# Reading a nanobody interface on a Fis-like protein

## The target and its site

The target is a putative Fis-like DNA-binding protein from Xanthomonadales, and the binder is a 120-residue nanobody (VHH).

Target sequence: MSAASAKPSTATSDCGDNALAQCVTQLVRRYLRDLDGNAADAELHDLVMRSAEAPLLREVLAWHGGNQSRAAATLGINRATLRKKLGQHGLD

Starting nanobody: DVQLVESGGGLVQAGGSLRLSCAASGFTFSSHWMYWGRQAPGKGREWVSFITVKDGFTAYASSVKGRFTISRDNAKNTLYLQMNNLKPEDTALYYCAKHDTDSEDGSLSWGQGTQVTVSS

Predicted structure:
């Protein structure tokens, strides 16, 4: 099935240029402030990366109408890697 | 012997609703992503919606988002498409499909289709 292209968002992020970096910076600063001196663990890195990755995967999959091979190509990863990431995010 | 049998099509006035069903057999339904596609006269087949195996991830073509809802009942091996606020441009032969796990290019295995005709 040829994907009927889901239209890519043409809207800019509401965070402006370098928007992803700014959003992550603000979220991390808030997270660290809310820890109130308690030790962070490896969970922060995974938390941040998964928060950005899930919407990336959803939007690219929707753009390609659920075609995992084409979505993987757009993402610049192989299909096996895409499937693993989909499982990690409950999108499989 | 994969079988996908669509039903529920018909003639409906613009603004109306229809619910399509797809009865599936010959494969493990609950482990496959399922798809709806459609083909209007003189046009190529286009995707409409898909649903994964886990609850909660569904997606829609922009032309139907907010009006159509895909769902599945794994106990009945049945895929559904609820179509609300139908428009004449929704007139098409509607197909359900499953992912073809033997295909590297993301090919789908399609049913025979059910006709939906929306009169103005």
């Amino acid at each position: 099935m040829s994907a009927a292209s889901a239209k890519p968002s043409t809207a800019t992020s509401d965070c402006g240029d370098n928007a992803l970096a700014q959003c992550v910076t603000q979220l991390v600063r808030r997270y660290l402030r809310d820890l109130d001196g308690n030790a962070a663990d490896a969970e922060l890195h995974d938390l941040v990366m998964r928060s950005a990755e899930a919407p990336l995967l959803r939007e690219v999959l929707a753009w390609h109408g659920g075609n995992q091979s084409r979505a993987a190509a757009t993402l610049g990863i192989n299909r096996a890697t895409l499937r693993k990431k989909l499982g990690q995010h409950g999108l499989d | 012997d994969v079988q996908l049998v669509e039903s529920g099509g018909g003639l409906v006035q613009a603004g109306g609703s229809l619910r399509l069903s797809c009865a599936a057999s010959g494969f493990t339904f609950s482990s496959h992503w399922m798809y709806w596609g459609r083909q209007a006269p003189g046009k190529g087949r286009e995707w409409v919606s898909f649903i994964t195996v886990k609850d909660g991830f569904t997606a829609y073509a922009s032309s139907v988002k907010g009006r159509f809802t895909i769902s599945r009942d794994n106990a009945k091996n049945t895929l559904y498409l609820q179509m609300n606020n139908l428009k004449p441009e929704d007139t098409a032969l509607y197909y359900c499909a499953k992912h073809d796990t033997d295909s590297e290019d993301g090919s789908l295995s399609w049913g025979q289709g059910t006709q939906v005709t929306v009169s103005s």

The site on the target includes the helical residues Arg58, Leu61, Ala62, Gln68, Ser69, Arg79, Arg83 and Leu86, a loop from Gly65 to Asn67, and the chain's tail, Gly90 to Asp92. Numbering runs sequentially along each chain and follows no antibody scheme. All structures and binding outcomes here come from a predictive model, not from measurement.

At the start, the nanobody's Trp33, Tyr35, Trp47 and Phe50 gather around the target's Gly65 and Gly66. Of the three binding loops, CDR2 reaches the tail and CDR3 meets Ser69 and Arg79. Each variant is made from the incumbent, the best design so far, and compared with it.

## CDR2 and the target's tail

Q: What does the CDR2 mutation D55G do?

A: The variant is predicted to bind better and becomes the incumbent. Asp55 has no stable contact, and Gly55 only grazes target Asp92. Nearby, binder Thr52 and Gly56 gain hydrogen bonds to the backbones of target Leu91 and Asp92, respectively, while Trp33's packing and Val53's backbone bond with Asp92 disappear. Glycine may let the loop settle differently, and it removes a negative charge near an acidic tail.

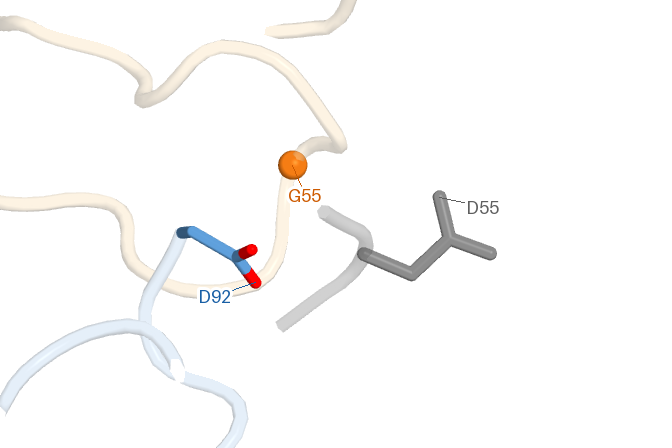
D55G beside target Asp92, with the old side chain in gray, the new one in orange and the target in blue. In every panel, a dashed line is a polar contact in that particular model; some don't hold up in repeat predictions, and the text doesn't count them.

Q: How does V53N, in the same loop, fare?

A: It is superior by the score and is carried forward. Val53 rests against target Asp92, whereas Asn53 makes only faint contact. A polar amide may suit these charged surroundings, but the contacts do not explain the gain.

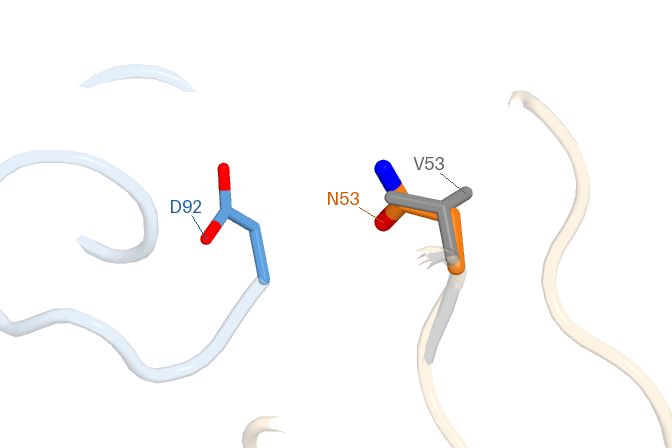
V53N shown with target Asp92.

Q: What follows from F50N, at the start of CDR2?

A: Predicted binding is far worse, and the incumbent stays. Phe50 lies against target Leu61, Gly65 and Gly66; with Asn50, the nanobody cannot be placed reliably. Glycines leave backbone exposed for a flat ring to cover, which a small polar side chain probably cannot do.

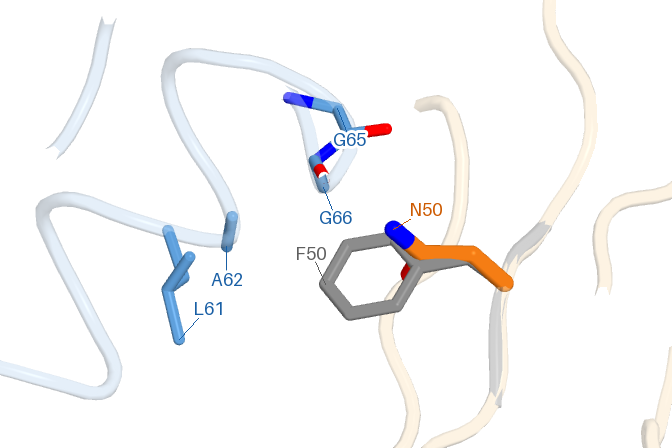
F50N laid onto the earlier design's pose, with target Leu61, Ala62, Gly65 and Gly66.

Q: What happens when K54G in CDR2 comes with D102L in CDR3?

A: The pair is inferior by the score and is dropped. Lys54 packs against target Asp92 and forms a salt bridge with it, while Gly54 hardly reaches it. The backbone of Asp102 hydrogen-bonds to target Arg79, while Leu102 has no lasting contact. Either loss could be responsible.

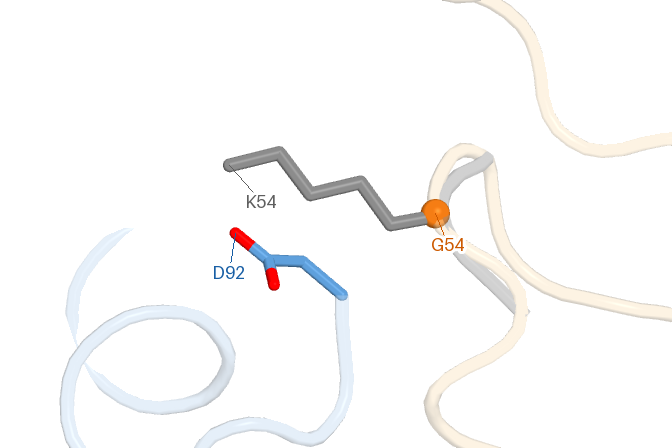
K54G shown with target Asp92.

## Around target Leu61 and Leu91

Q: How do F50Y and F57S, both in CDR2, perform together?

A: They are predicted to bind far worse, so neither is kept. In the incumbent, Phe57 covers target Arg58, Leu61 and Leu91, sharing Leu61 with Phe50. The variant yields no trustworthy pose. Tyrosine adds a hydroxyl that needs room and a partner, and serine removes a nonpolar ring, but their effects cannot be separated.

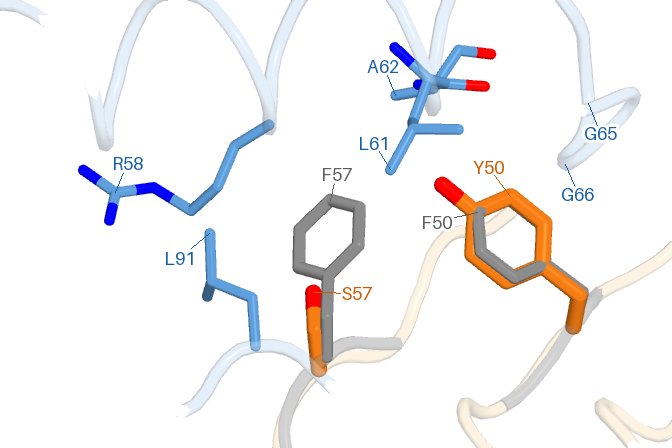
F50Y and F57S laid onto the earlier design's pose, with target Arg58, Leu61, Ala62, Gly65, Gly66 and Leu91.

Q: What about F57L together with E104D in CDR3?

A: The score is about level, and the incumbent remains. Leu57 keeps the ring's partners, target Arg58, Leu61 and Leu91. Where Glu104 only brushes target Ser69, Asp104 bonds to it through its backbone and forms a salt bridge with Arg79. Framework Trp47 also gains a hydrogen bond to target Gly65's backbone. Leucine seems a workable substitute, although the new polar contacts could mask a cost.

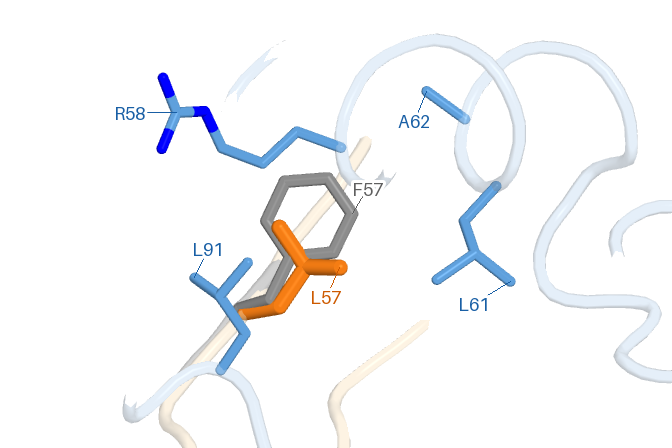
F57L among target Arg58, Leu61, Ala62 and Leu91.

Q: What is the effect of G55D, which returns aspartate to this CDR2 position?

A: The variant is far inferior by the score, so Gly55 stays. Glycine scarcely touches target Asp92, yet replacing it leaves no dependable pose. Its value probably lies in backbone freedom or in avoiding charge repulsion.

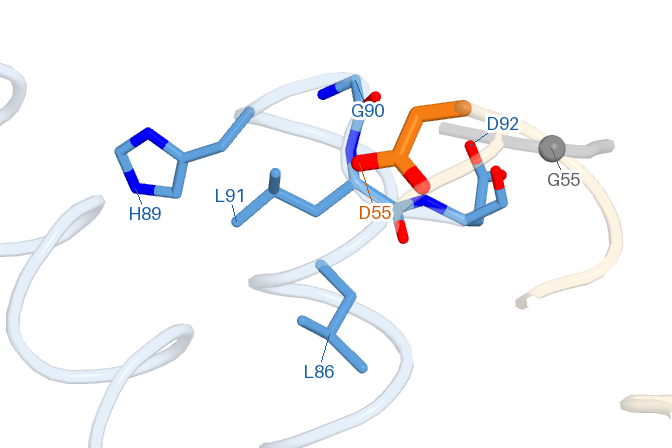
G55D laid onto the earlier design's pose, with target Leu86, His89, Gly90, Leu91 and Asp92.

Q: How does F57T compare with the incumbent?

A: It is predicted to bind far worse and is set aside. Thr57 makes hydrogen bonds to the backbone of target Leu91 but gives up the ring's packing against Arg58, Leu61 and Leu91. Polar bonds apparently do not repay the loss of nonpolar cover here.

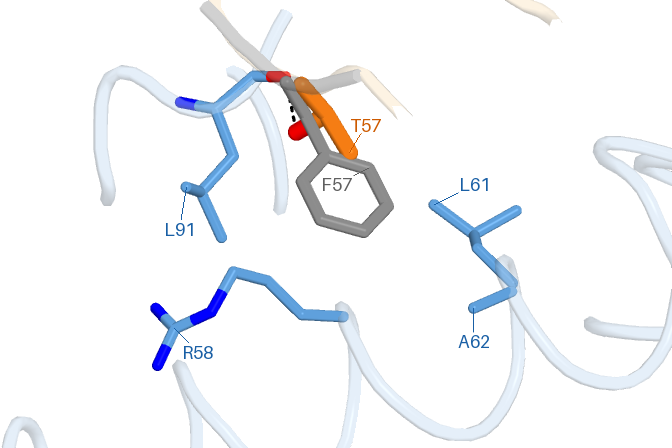
F57T among target Arg58, Leu61, Ala62 and Leu91.

Q: What does F57A do at the same position?

A: The result is far inferior by the score, and Phe57 is retained. Alanine still meets target Leu91 but loses Arg58 and Leu61. A methyl group is nonpolar, yet it seems too short to span this patch.

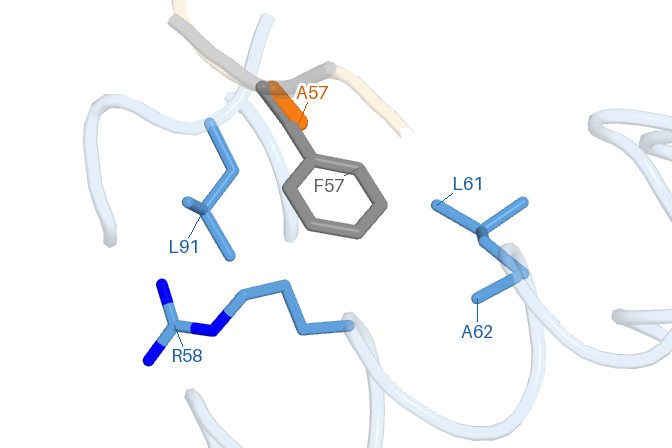
F57A among target Arg58, Leu61, Ala62 and Leu91.

## CDR3 and the start of CDR2

Q: What comes of H99D and S103D, both in CDR3?

A: This variant is predicted to bind better and takes over as incumbent. His99 has no steady partner, whereas Asp99 hydrogen-bonds to target Gln68 and forms salt bridges with Arg79 and Arg83. Ser103's backbone bond to Arg79 gives way to Asp103's light contact with Ser69 and Arg79, and binder Asp100 gains a backbone bond to Arg79. Negative charge plausibly suits this basic helix. The contacts point to Asp99, but neither mutation is tested alone.

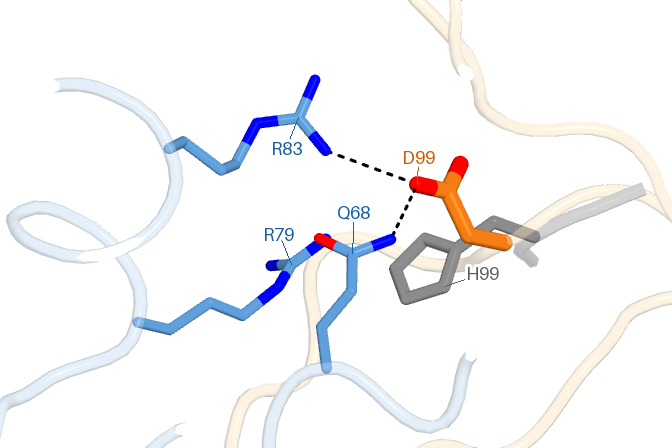
H99D with target Gln68, Arg79 and Arg83.

Q: How does CDR2 respond to T52I with G56N?

A: Predicted binding is far worse, and both are discarded. Thr52 hydrogen-bonds to the backbones of target Leu91 and Asp92; Ile52, lacking a hydroxyl, simply leans on Leu91. Gly56's backbone bond to Asp92 also goes, with Asn56 just skimming target Gly90. Elsewhere, binder Phe50 gains packing with Ala62 and Asn53 a bond to Asp92, while Lys54 loses its packing with Asp92 and Asp99 its bond to Gln68. Disrupted bonding to the tail is a likely cause, through either mutation or both.

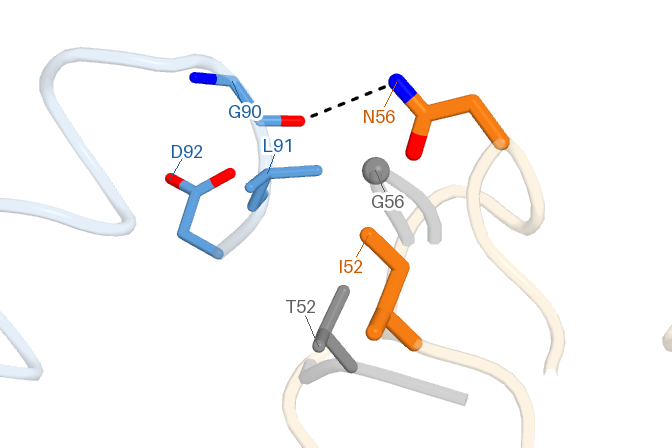
T52I and G56N with target Gly90, Leu91 and Asp92.

Q: What results from F50Q in CDR2 plus G106S in CDR3?

A: By the score it is far inferior, leaving the incumbent in place. Phe50 covers target Leu61, Gly65 and Gly66, while Gly106 only grazes Asn67 and Ser69. The variant has no reliable pose. Losing the ring would fit the F50N result, though Ser106 may contribute.

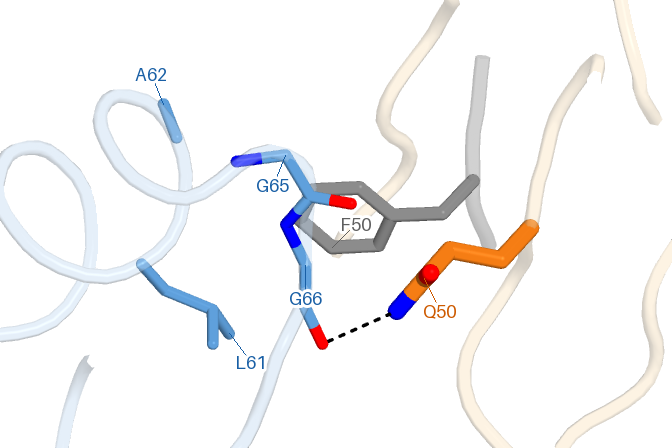
F50Q with target Leu61, Ala62, Gly65 and Gly66.

Q: What does T52W do on its own?

A: It is predicted to bind far worse, so Thr52 stays. Threonine bonds to the backbones of target Leu91 and Asp92, and with tryptophan no convincing complex emerges. The large ring lacks that hydroxyl and probably crowds the tail.

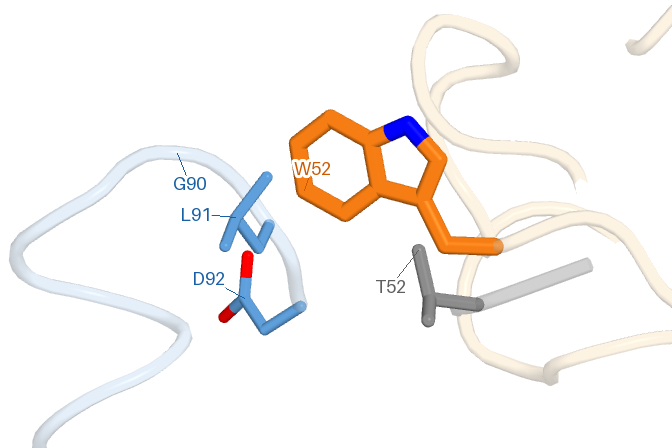
T52W with target Gly90, Leu91 and Asp92.

Q: How does F50Q fare when its partner is D103V in CDR3?

A: This pair is far inferior by the score and is not kept. The pose is too uncertain to assign new contacts. Asp103 touches target Ser69 and Arg79 only lightly, so losing Phe50's cover of Leu61, Gly65 and Gly66 is the likelier cause, though the pair cannot prove it.

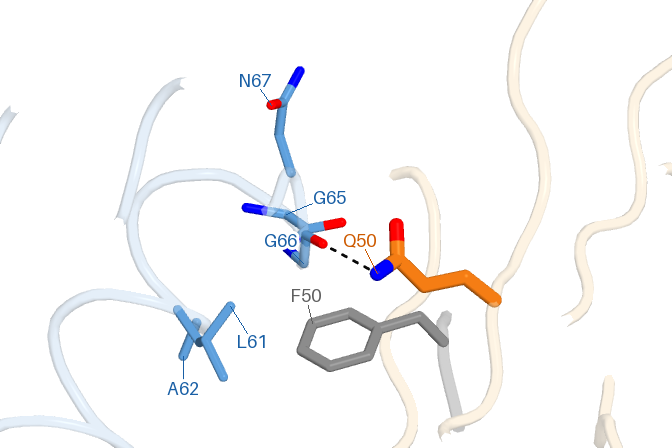
F50Q with target Leu61, Ala62, Gly65, Gly66 and Asn67.

## Along CDR2 and the neighboring loops

Q: What does F57A do now that CDR3 carries Asp99 and Asp103?

A: It is predicted to bind worse, and the incumbent holds. Ala57 packs against target Leu91 and adds a backbone bond to it, but Arg58 and Leu61 are again lost. The penalty is milder than before, perhaps because CDR3 now supplies more support.

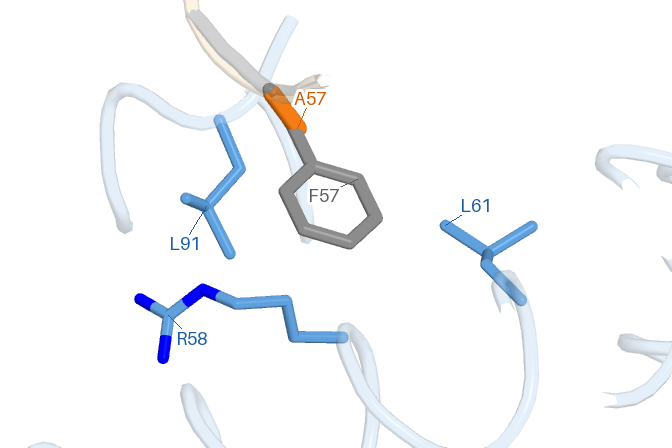
F57A with target Arg58, Leu61 and Leu91.

Q: Where does F57V rank?

A: Valine is inferior by the score and is not adopted. It keeps contact with target Arg58 and Leu91 but misses Leu61. Phenylalanine and leucine both reach that residue, which suggests that length matters as well as nonpolar character.

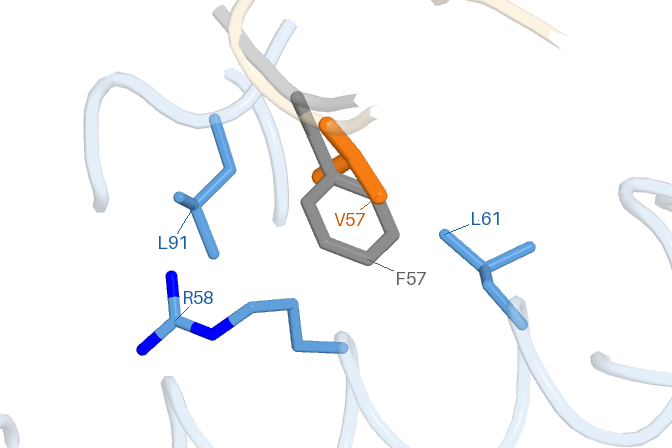
F57V with target Arg58, Leu61 and Leu91.

Q: What happens with S31D in CDR1 and D103S in CDR3?

A: Predicted binding is essentially unchanged, and the incumbent is retained. Ser31 and Asp31 both bond to target Arg83 through their backbone. Ser103 keeps Asp103's faint contact with target Ser69 but not that with Arg79. This hints that Asp99 matters more than Asp103, unless Asp31 is compensating.

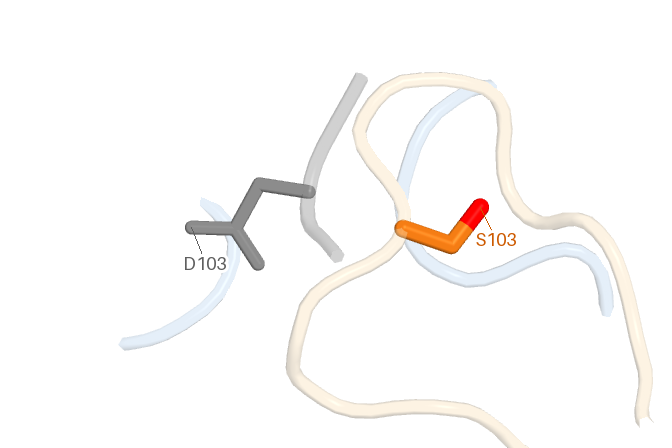
D103S with the old binder laid onto the new pose and no target residue near enough to draw.

Q: How does K54Y in CDR2 compare?

A: The two designs are roughly equal by the score, so Lys54 stays. Tyrosine packs against target Asp92 without lysine's salt bridge or backbone bond. Binder Phe57 gains a backbone bond with target Leu91, and Trp33 loses its packing with Gly66. The salt bridge appears dispensable, at least when a large side chain remains.

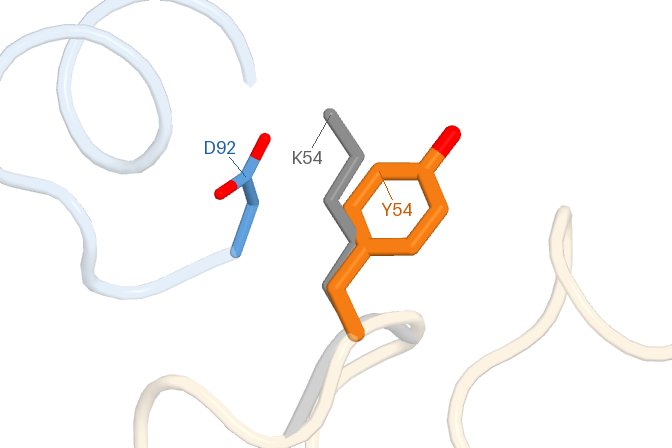
K54Y shown with target Asp92.

Q: What does A59L do at the far end of CDR2?

A: The variant is predicted to bind far worse and is dropped. Both side chains rest on target Ala62, but with leucine, binder Phe50 loses target Leu61 and Asp100 loses its backbone bond to Arg79. The extra bulk may wedge the proteins apart enough to disturb distant contacts.

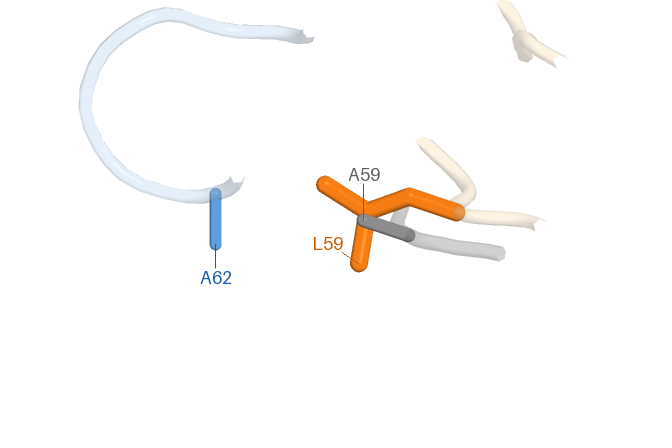
A59L shown with target Ala62.

## The whole interface

The best design overall is the incumbent formed by H99D and S103D, which also carries D55G and V53N. It is predicted to bind far better than the starting nanobody, with moderate confidence in the modelled interface.

Final nanobody: DVQLVESGGGLVQAGGSLRLSCAASGFTFSSHWMYWGRQAPGKGREWVSFITNKGGFTAYASSVKGRFTISRDNAKNTLYLQMNNLKPEDTALYYCAKDDTDDEDGSLSWGQGTQVTVSS

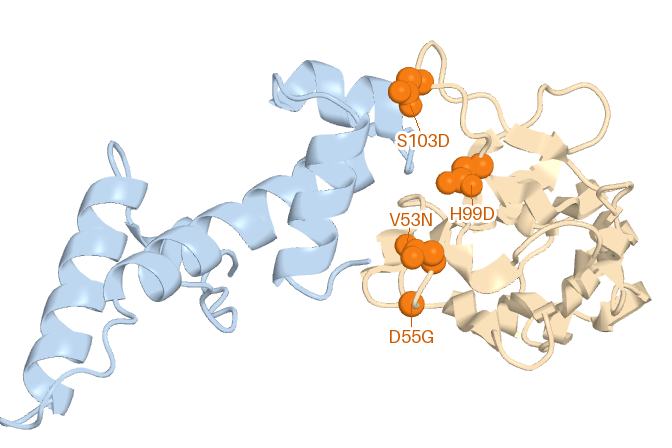
The final complex, with the target in pale blue, the binder in pale orange and side chains that differ from the start as orange spheres.

The predictions favor an aromatic center on the binder. Trp33, Tyr35, Trp47 and Phe50 together cover target Leu61, Gly65 and Gly66. Only Phe50 is varied among these, and every variant replacing it is far inferior by the score. Beside it, position 57 calls for a nonpolar side chain long enough to reach target Leu61, such as phenylalanine or possibly leucine, and position 59 does better with small alanine than with leucine.

At the target's tail, the predictions favor a CDR2 that hydrogen-bonds to the backbone of Leu91 and Asp92, with Thr52, Asn53, Gly55 and Gly56, and either lysine or tyrosine at position 54. Opposite target Arg79 and Arg83, they favor an acidic CDR3, most plausibly through Asp99. They argue against aspartate at binder position 55, bulk at 52 or 59, polar replacements at 50, and short or polar side chains at 57.